User: A tyrosine on a strand marks this site on a PqqD family protein from Paraglaciecola. How does my nanobody meet it?

Target: MQLVLKEGLLIQKVVDELVILEPQSGDYFTLNNMGALMLEKLQAGQSHQQIATHISAEYAVDTAVVEQDLNALLTQLAQVGLAK

Starting nanobody: DVQLVESGGGLVQPGGSLRLSCAASGFTSSIAYMGWFRQAPGKEREFIGGIIPGIGTPYYAVSVKGRFTISRDNSKNTLYLQMNSLRPEDTAVYYCAAYARDGSGLLSTLRYWGQGTLVTVSS

The predicted pose of the binder on its target:
Amino acid sequence: MQLVLKEGLLIQKVVDELVILEPQSGDYFTLNNMGALMLEKLQAGQSHQQIATHISAEYAVDTAVVEQDLNALLTQLAQVGLAK
Amino acid sequence: DVQLVESGGGLVQPGGSLRLSCAASGFTSSIAYMGWFRQAPGKEREFIGGIIPGIGTPYYAVSVKGRFTISRDNSKNTLYLQMNSLRPEDTAVYYCAAYARDGSGLLSTLRYWGQGTLVTVSS
């Protein structure tokens, strides 16, 4: 299942982070470099396993830790109303 | 201590202009975004616009686009709101908000509010 962000968001990459503005509320969010990378791969349709394998190999981090962070990111995005 | 202080509010006639300022101080990390909100009596707070780093122009809500101009002096950490062609419906307490970068998590929204400055547009 591909991640679907709320429509109408203003998203800008700033250096290695993502900045997200929800223009109706004026709420502002930042994704750090790892969160931005994860979001990019999720929107490209990569599976959690694909993402965890790539990040684990590139950053020498246990795949279980990456999976935990992926799930946390998805939960946070839903909780703040950025994702469907 | 983190502070946002709005100033420049007052009484102005319809068609007039005011310039609001928001001075930010006490931030230990860089301010990633600053924006203006307003709240008319008995109404919910309304987002009117703001500045995102890396974007050449500020964002404006439709209700104020073309009449209000937002700018920022990064050397002073000060956000400005130039309000022109003011109307009675612009009467509100105007608030500034700042969002600081906090890299403690994957997703962050660390927001600070000022105490507001009253703008009254009346004959």

Reply: All structures and outcomes here are predictions, not measurements, and real binding may differ. That tyrosine, target Y28, lies against binder A32, Y33 and Y99. The binder's CDR3 pairs its backbone with target T30 and N32, rests L106 and L107 against the helices, and makes salt bridges from R101 and R111 to target E17 and D27.

User: What happens with Y99→W and R111→Y?

Reply: The design ranks lower than the start. In CDR3, Y99 hydrogen-bonds to the backbone of target G26, and R111 offers target D27 a charge that tyrosine lacks. The variant has no reliable placement, so its contacts are unknown.

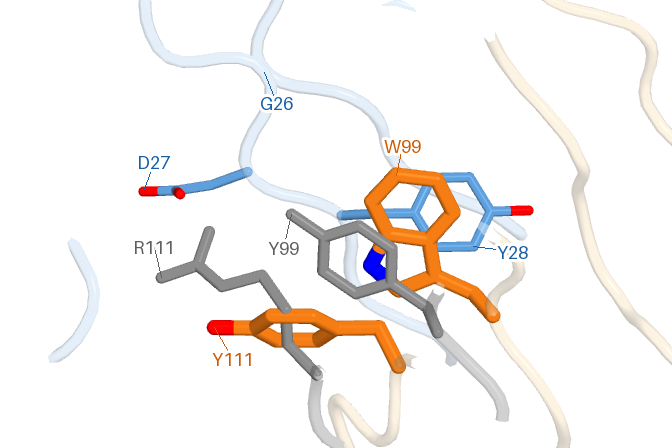
Y99→W and R111→Y near target G26, D27 and Y28, with old side chains gray, new ones orange and target residues blue. Throughout, dashed lines are the polar contacts of just the one model drawn; only those that persist from model to model count as bonds in the text.

User: And A32→Y with T57→D?

Reply: This is a better predicted binder and becomes the incumbent. The contacts don't explain why. In CDR1, Y32 gives up alanine's packing and backbone hydrogen bond with target Y28, while CDR2 position 57 makes no lasting contact before or after.

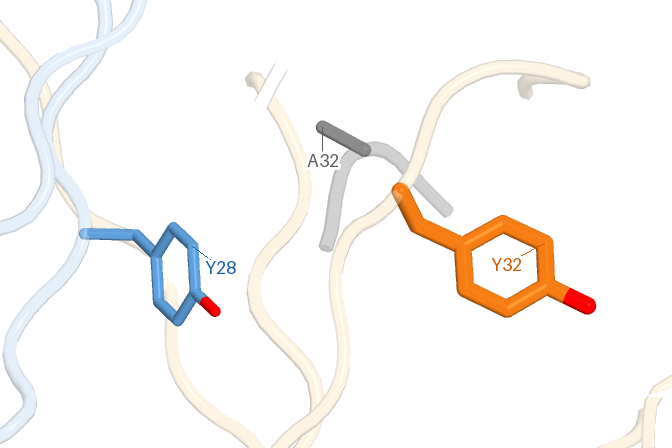
A32→Y beside target Y28.

User: Building on that, Y99→R and R101→A?

Reply: It ranks far worse, with no dependable pose. CDR3 loses both the ring lying against target Y28 and the salt bridge to target E17, and either could matter.

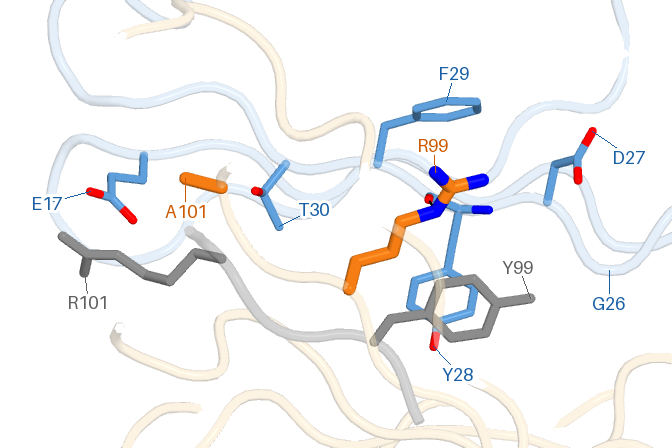
Y99→R and R101→A near target E17, G26 and Y28.

User: What about L106→M and L107→I?

Reply: The ranking hardly moves, so the incumbent stays. M106 keeps the backbone bond to target N32, and I107 retains leucine's contacts while adding target F29 and L73. This patch seems to tolerate similar aliphatic side chains.

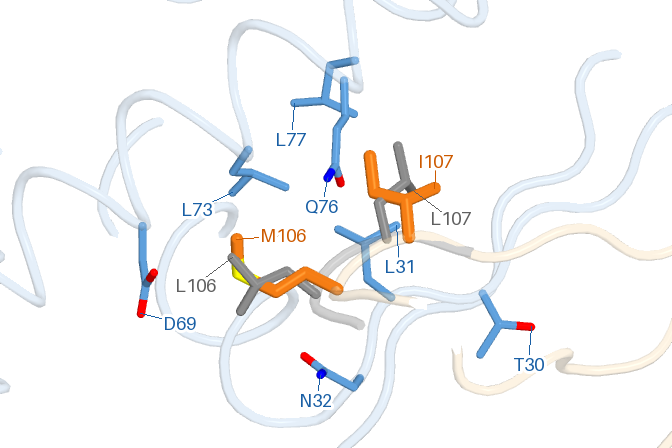
L106→M and L107→I among target L31, N32, L73 and L77.

User: How do Y33→I and P53→T fare?

Reply: They rank about level and are not kept. I33 touches target V19 and Y28 as tyrosine does, suggesting the ring is dispensable. In CDR2, T53 loses proline's contact with those residues, while binder I52 picks up target V19.

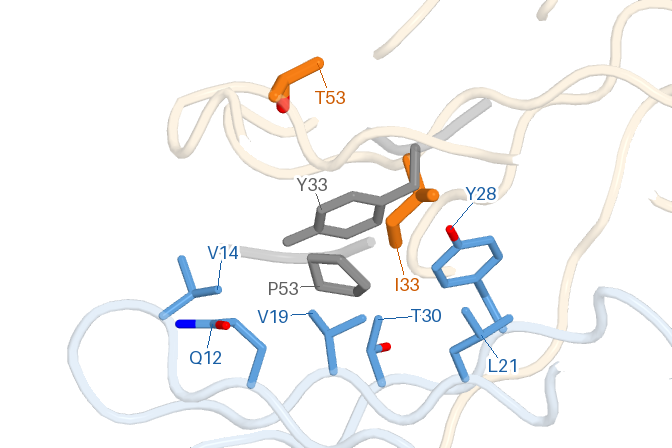
Y33→I and P53→T near target V19 and Y28.

User: Y33→L with L106→R?

Reply: That makes a much poorer predicted binder. L33 still meets target V19 and Y28. R106 gains a salt bridge to target D69 but leaves target M34 and L73, so a charge pair may be a poor substitute for nonpolar packing here.

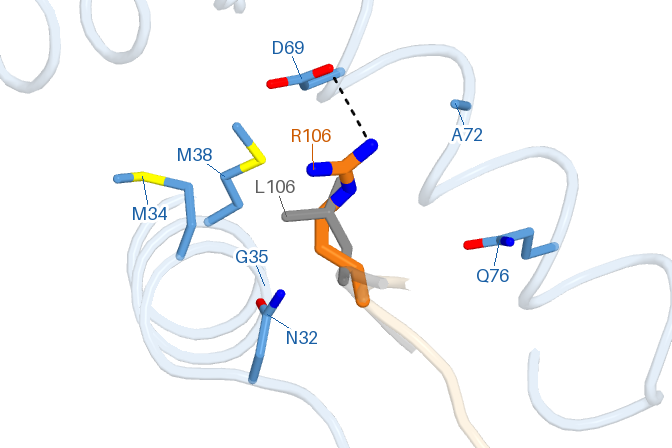
L106→R near target N32, M34 and D69.

User: Suppose Y33→L comes with G50→D instead?

Reply: It ranks far lower and cannot be placed with confidence. G50 in CDR2 only grazes target Y28. Aspartate may crowd that space with a charge, though Y33→L, common to both rounds, could also contribute.

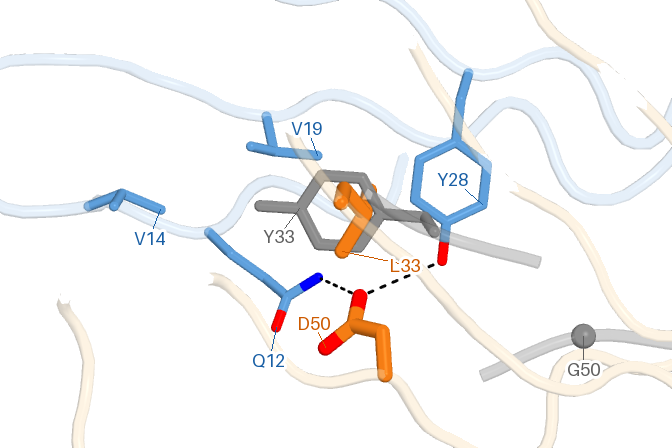
Y33→L and G50→D near target V19 and Y28.

User: What do G54→L and T109→S do?

Reply: The pair is predicted to bind worse, for no clear reason in the contacts. Binder position 54 trades a faint touch on target Q12 for one on V14. S109 preserves threonine's packing on target F29 and its bond to the Y28 backbone.

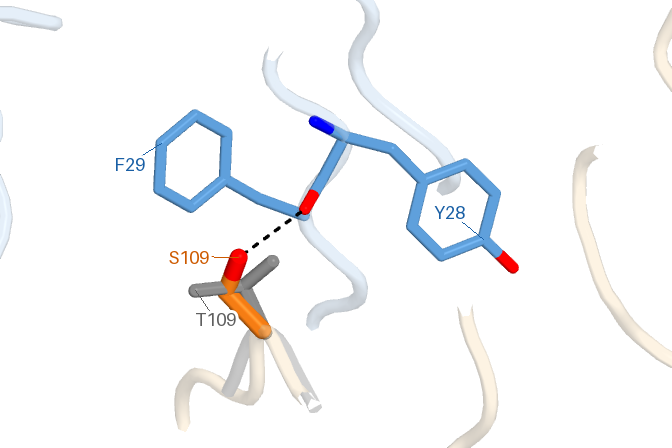
T109→S beside target Y28 and F29.

User: And the lysine replacements R101→K and L106→K?

Reply: They rank far worse, leaving no trustworthy pose. K101 keeps the charge that suits target E17, with less reach. K106 puts a charge where leucine meets target M34 and L73, a plausible mismatch, as with arginine.

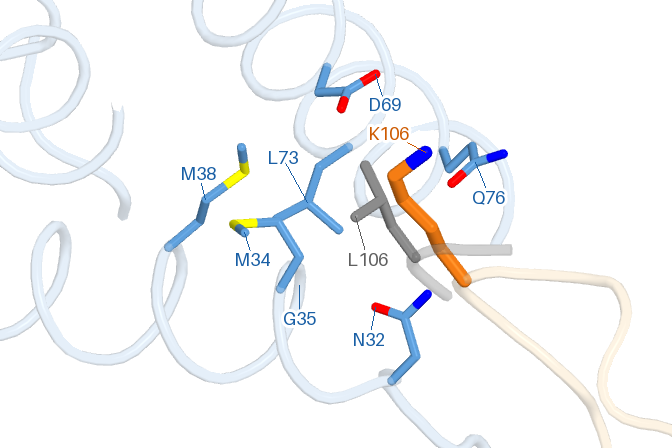
L106→K near target M34, D69 and L73.

User: How about L107→Y and S108→Y?

Reply: This round ranks lower. Y107 leaves target L31 and L77 for F29 and V80, and Y108 loses serine's hydrogen bonds to target T30, including the backbone pairing. The bulky rings may push CDR3 off the strand.

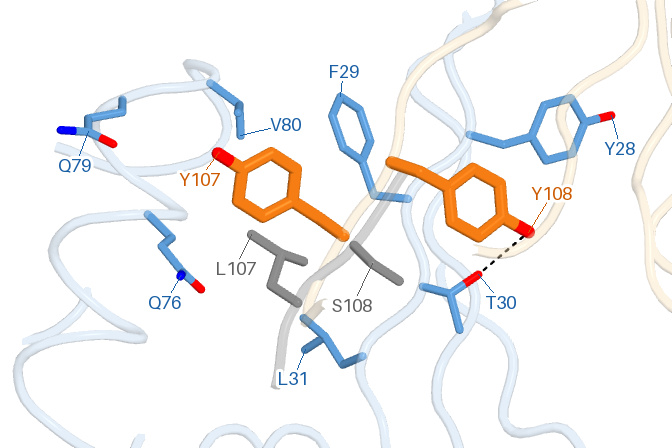
L107→Y and S108→Y near target F29, T30, Q76 and V80.

User: At the same positions, L107→K and S108→D?

Reply: Predicted binding is far worse, and no convincing pose emerges. Lysine probably suits the greasy target L31 and L77 badly, and aspartate may disturb the bonding to target T30.

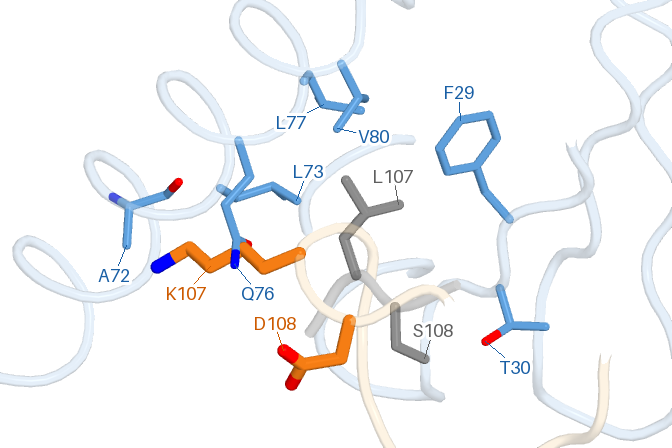
L107→K and S108→D overlaid on the incumbent's pose, near target T30 and L77.

User: What comes of P53→L and R101→Y?

Reply: A poorer predicted binder. L53 loses proline's packing on target V19 and Y28. Y101 merely brushes target T30 and N32, and the salt bridge to E17 is gone. The effects can't be separated.

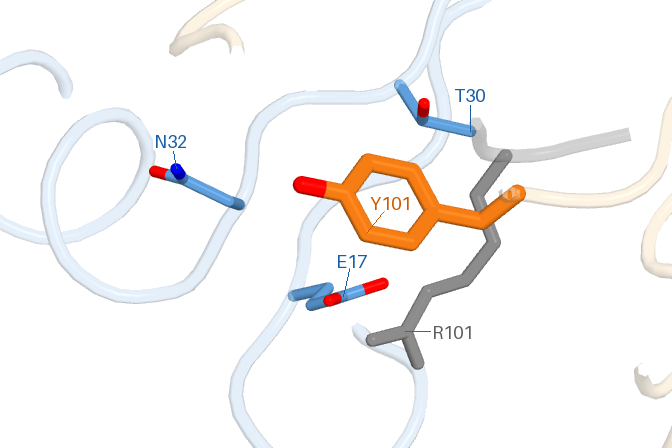
R101→Y near target E17, T30 and N32.

User: R101→T together with L107→N?

Reply: The variant ranks far lower and has no settled pose. Threonine cannot supply the charge opposite target E17, and polar asparagine is probably ill suited to leucine's place against target L31 and L77.

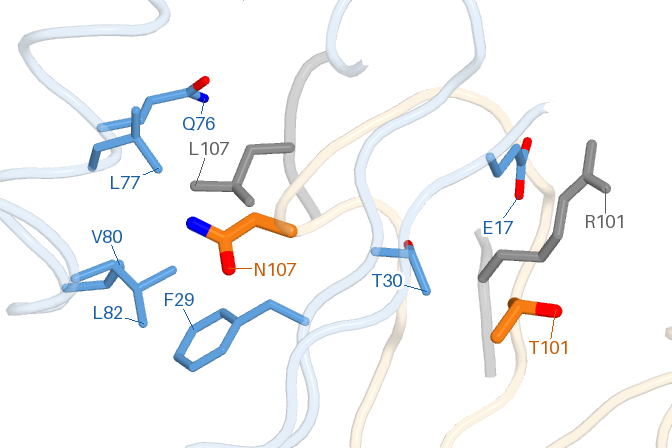
R101→T and L107→N overlaid on the incumbent's pose, near target E17 and L77.

User: In CDR2, what of I52→N and Y59→M?

Reply: It is predicted to bind much worse, and its placement is uncertain. In the incumbent, I52 lightly touches target L10 and Y28, while Y59 covers target L10 and P23. A polar amide and a flexible chain may fit this nonpolar face less well.

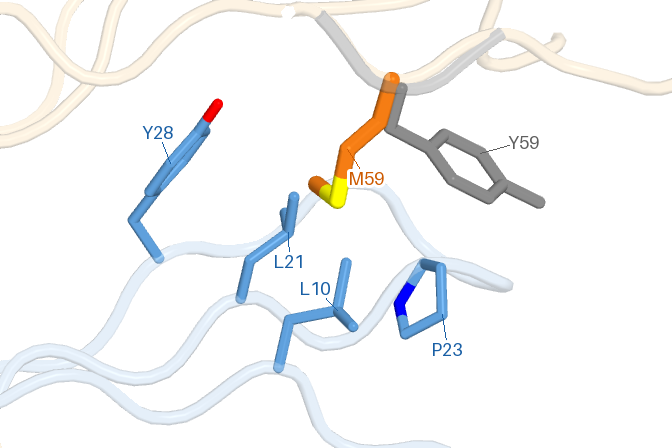
Y59→M overlaid on the incumbent's pose, near target L10, L21 and P23.

User: And Y33→A with L107→I?

Reply: This ranks higher, and both replacements carry forward. A33 still touches target Y28, and binder Y32 now lies against target V19 and Y28, hydrogen-bonding to the latter's backbone. I107 adds target F29 and L73. Since I107 also appears in a level round, the gain may come from alanine making room for Y32, but no variant isolates that.

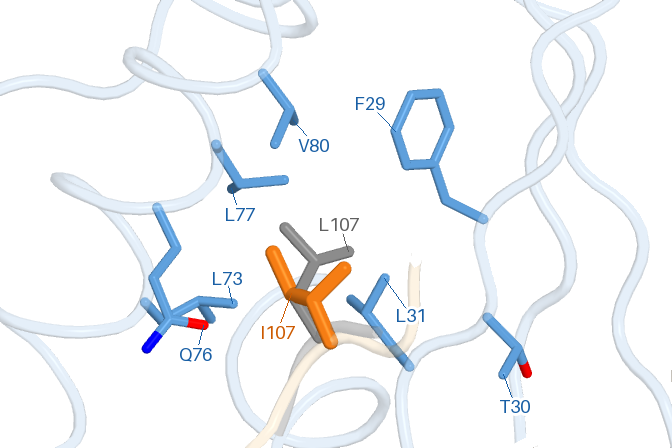
L107→I among target F29, L31, L73 and L77.

User: From there, A33→M and I107→H?

Reply: The design ranks far worse, without a reliable pose. Methionine may refill the space beside target Y28, while histidine brings a polar ring to the patch around target L31, L73 and L77.

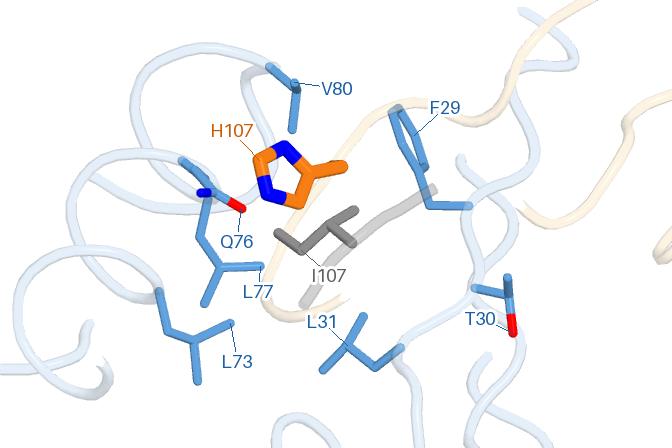
I107→H overlaid on the incumbent's pose, near target L31, L73 and L77.

User: What about I107→L and T109→S?

Reply: It ranks better and takes over as the incumbent. The contacts offer no explanation: the restored L107 keeps only target L31 and L77, S109 meets target F29 as threonine does, and binder G105 loses its bond to target N32. Serine's earlier round ranks lower, so G54→L or the different background may account for that.

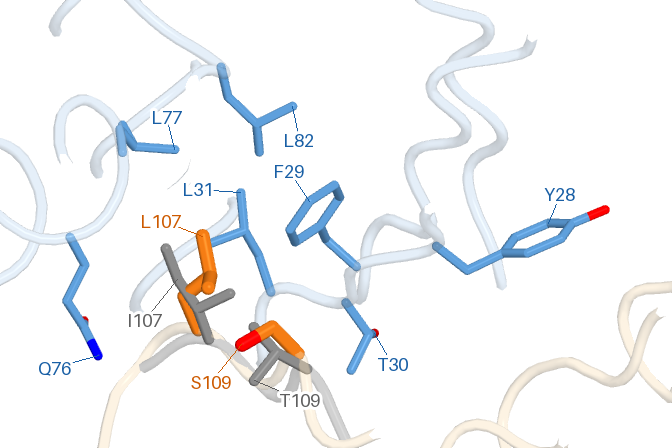
I107→L and T109→S near target F29, L31 and L77.

User: How do L107→F and R111→H compare?

Reply: They give a far poorer predicted binder. F107 spreads farther, reaching target V80 and L82, but binder L106 loses target L73, and H111 drops the salt bridge to target D27. Touching more of the target does not guarantee a higher rank.

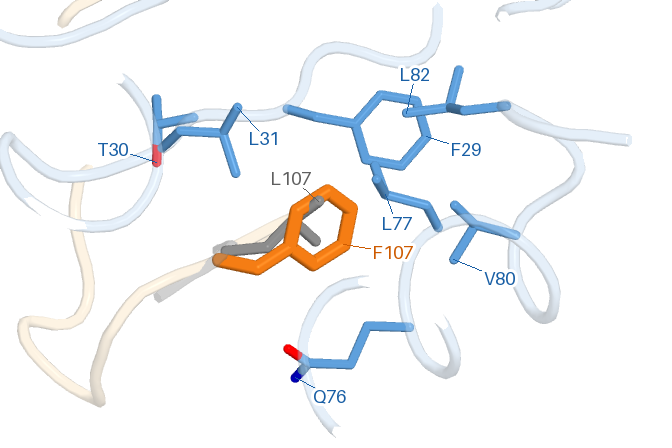
L107→F among target F29, L31, L77, V80 and L82.

User: And Y32→N with S109→T?

Reply: This ranks far lower. Y32 spans target V19, Y28, F29 and T30, whereas N32 scarcely reaches T30. T109 keeps target F29 and adds a bond to the Y28 backbone, so the missing ring is the likelier cause.

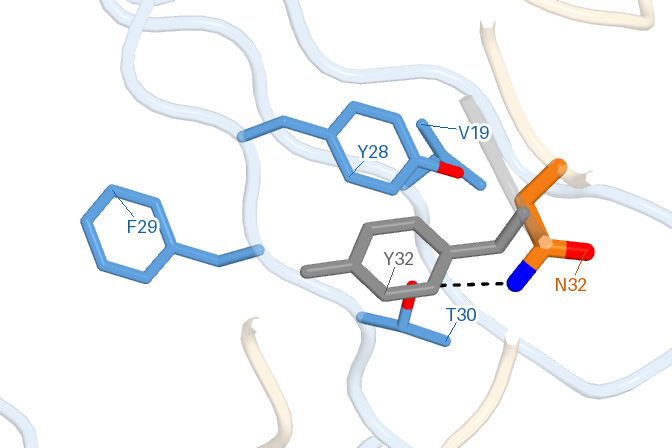
Y32→N near target V19, Y28, F29 and T30.

User: Which design is best overall?

Reply: The one carrying A32→Y, Y33→A, T57→D and T109→S, which ranks far better than the start and has a confidently predicted interface.

Its sequence: DVQLVESGGGLVQPGGSLRLSCAASGFTSSIYAMGWFRQAPGKEREFIGGIIPGIGDPYYAVSVKGRFTISRDNSKNTLYLQMNSLRPEDTAVYYCAAYARDGSGLLSSLRYWGQGTLVTVSS

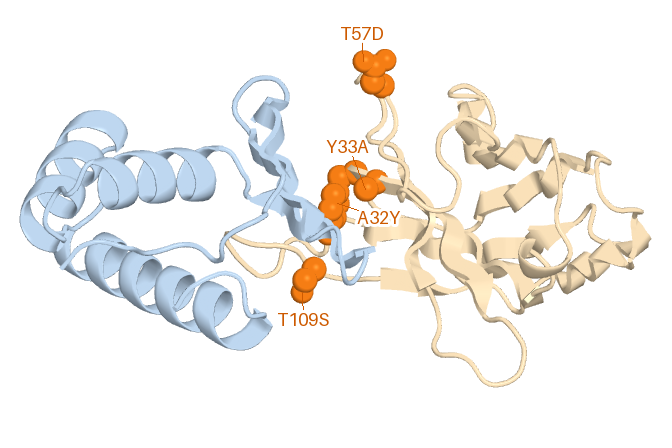
The final complex, with the target pale blue, the binder pale orange and side chains that differ from the start as orange spheres.

User: So what does this target want from a binder?

Reply: The predictions favor enclosing target Y28 with aromatic Y32 and Y99 and a small residue at binder position 33, while binder F47, I52, I55 and Y59 cover the neighbouring strands. In CDR3 they favor medium aliphatic side chains at 106 and 107 against the helices, small hydroxyl residues at 108 and 109 along target T30 and F29, and arginines at 101 and 111 opposite target E17 and D27.

They disfavor charge at binder positions 50 and 106 to 108, polar or aromatic side chains at 107, and loss of those arginines or of Y32, Y59 or Y99. Because the replacements come in pairs, each single-position preference remains an inference.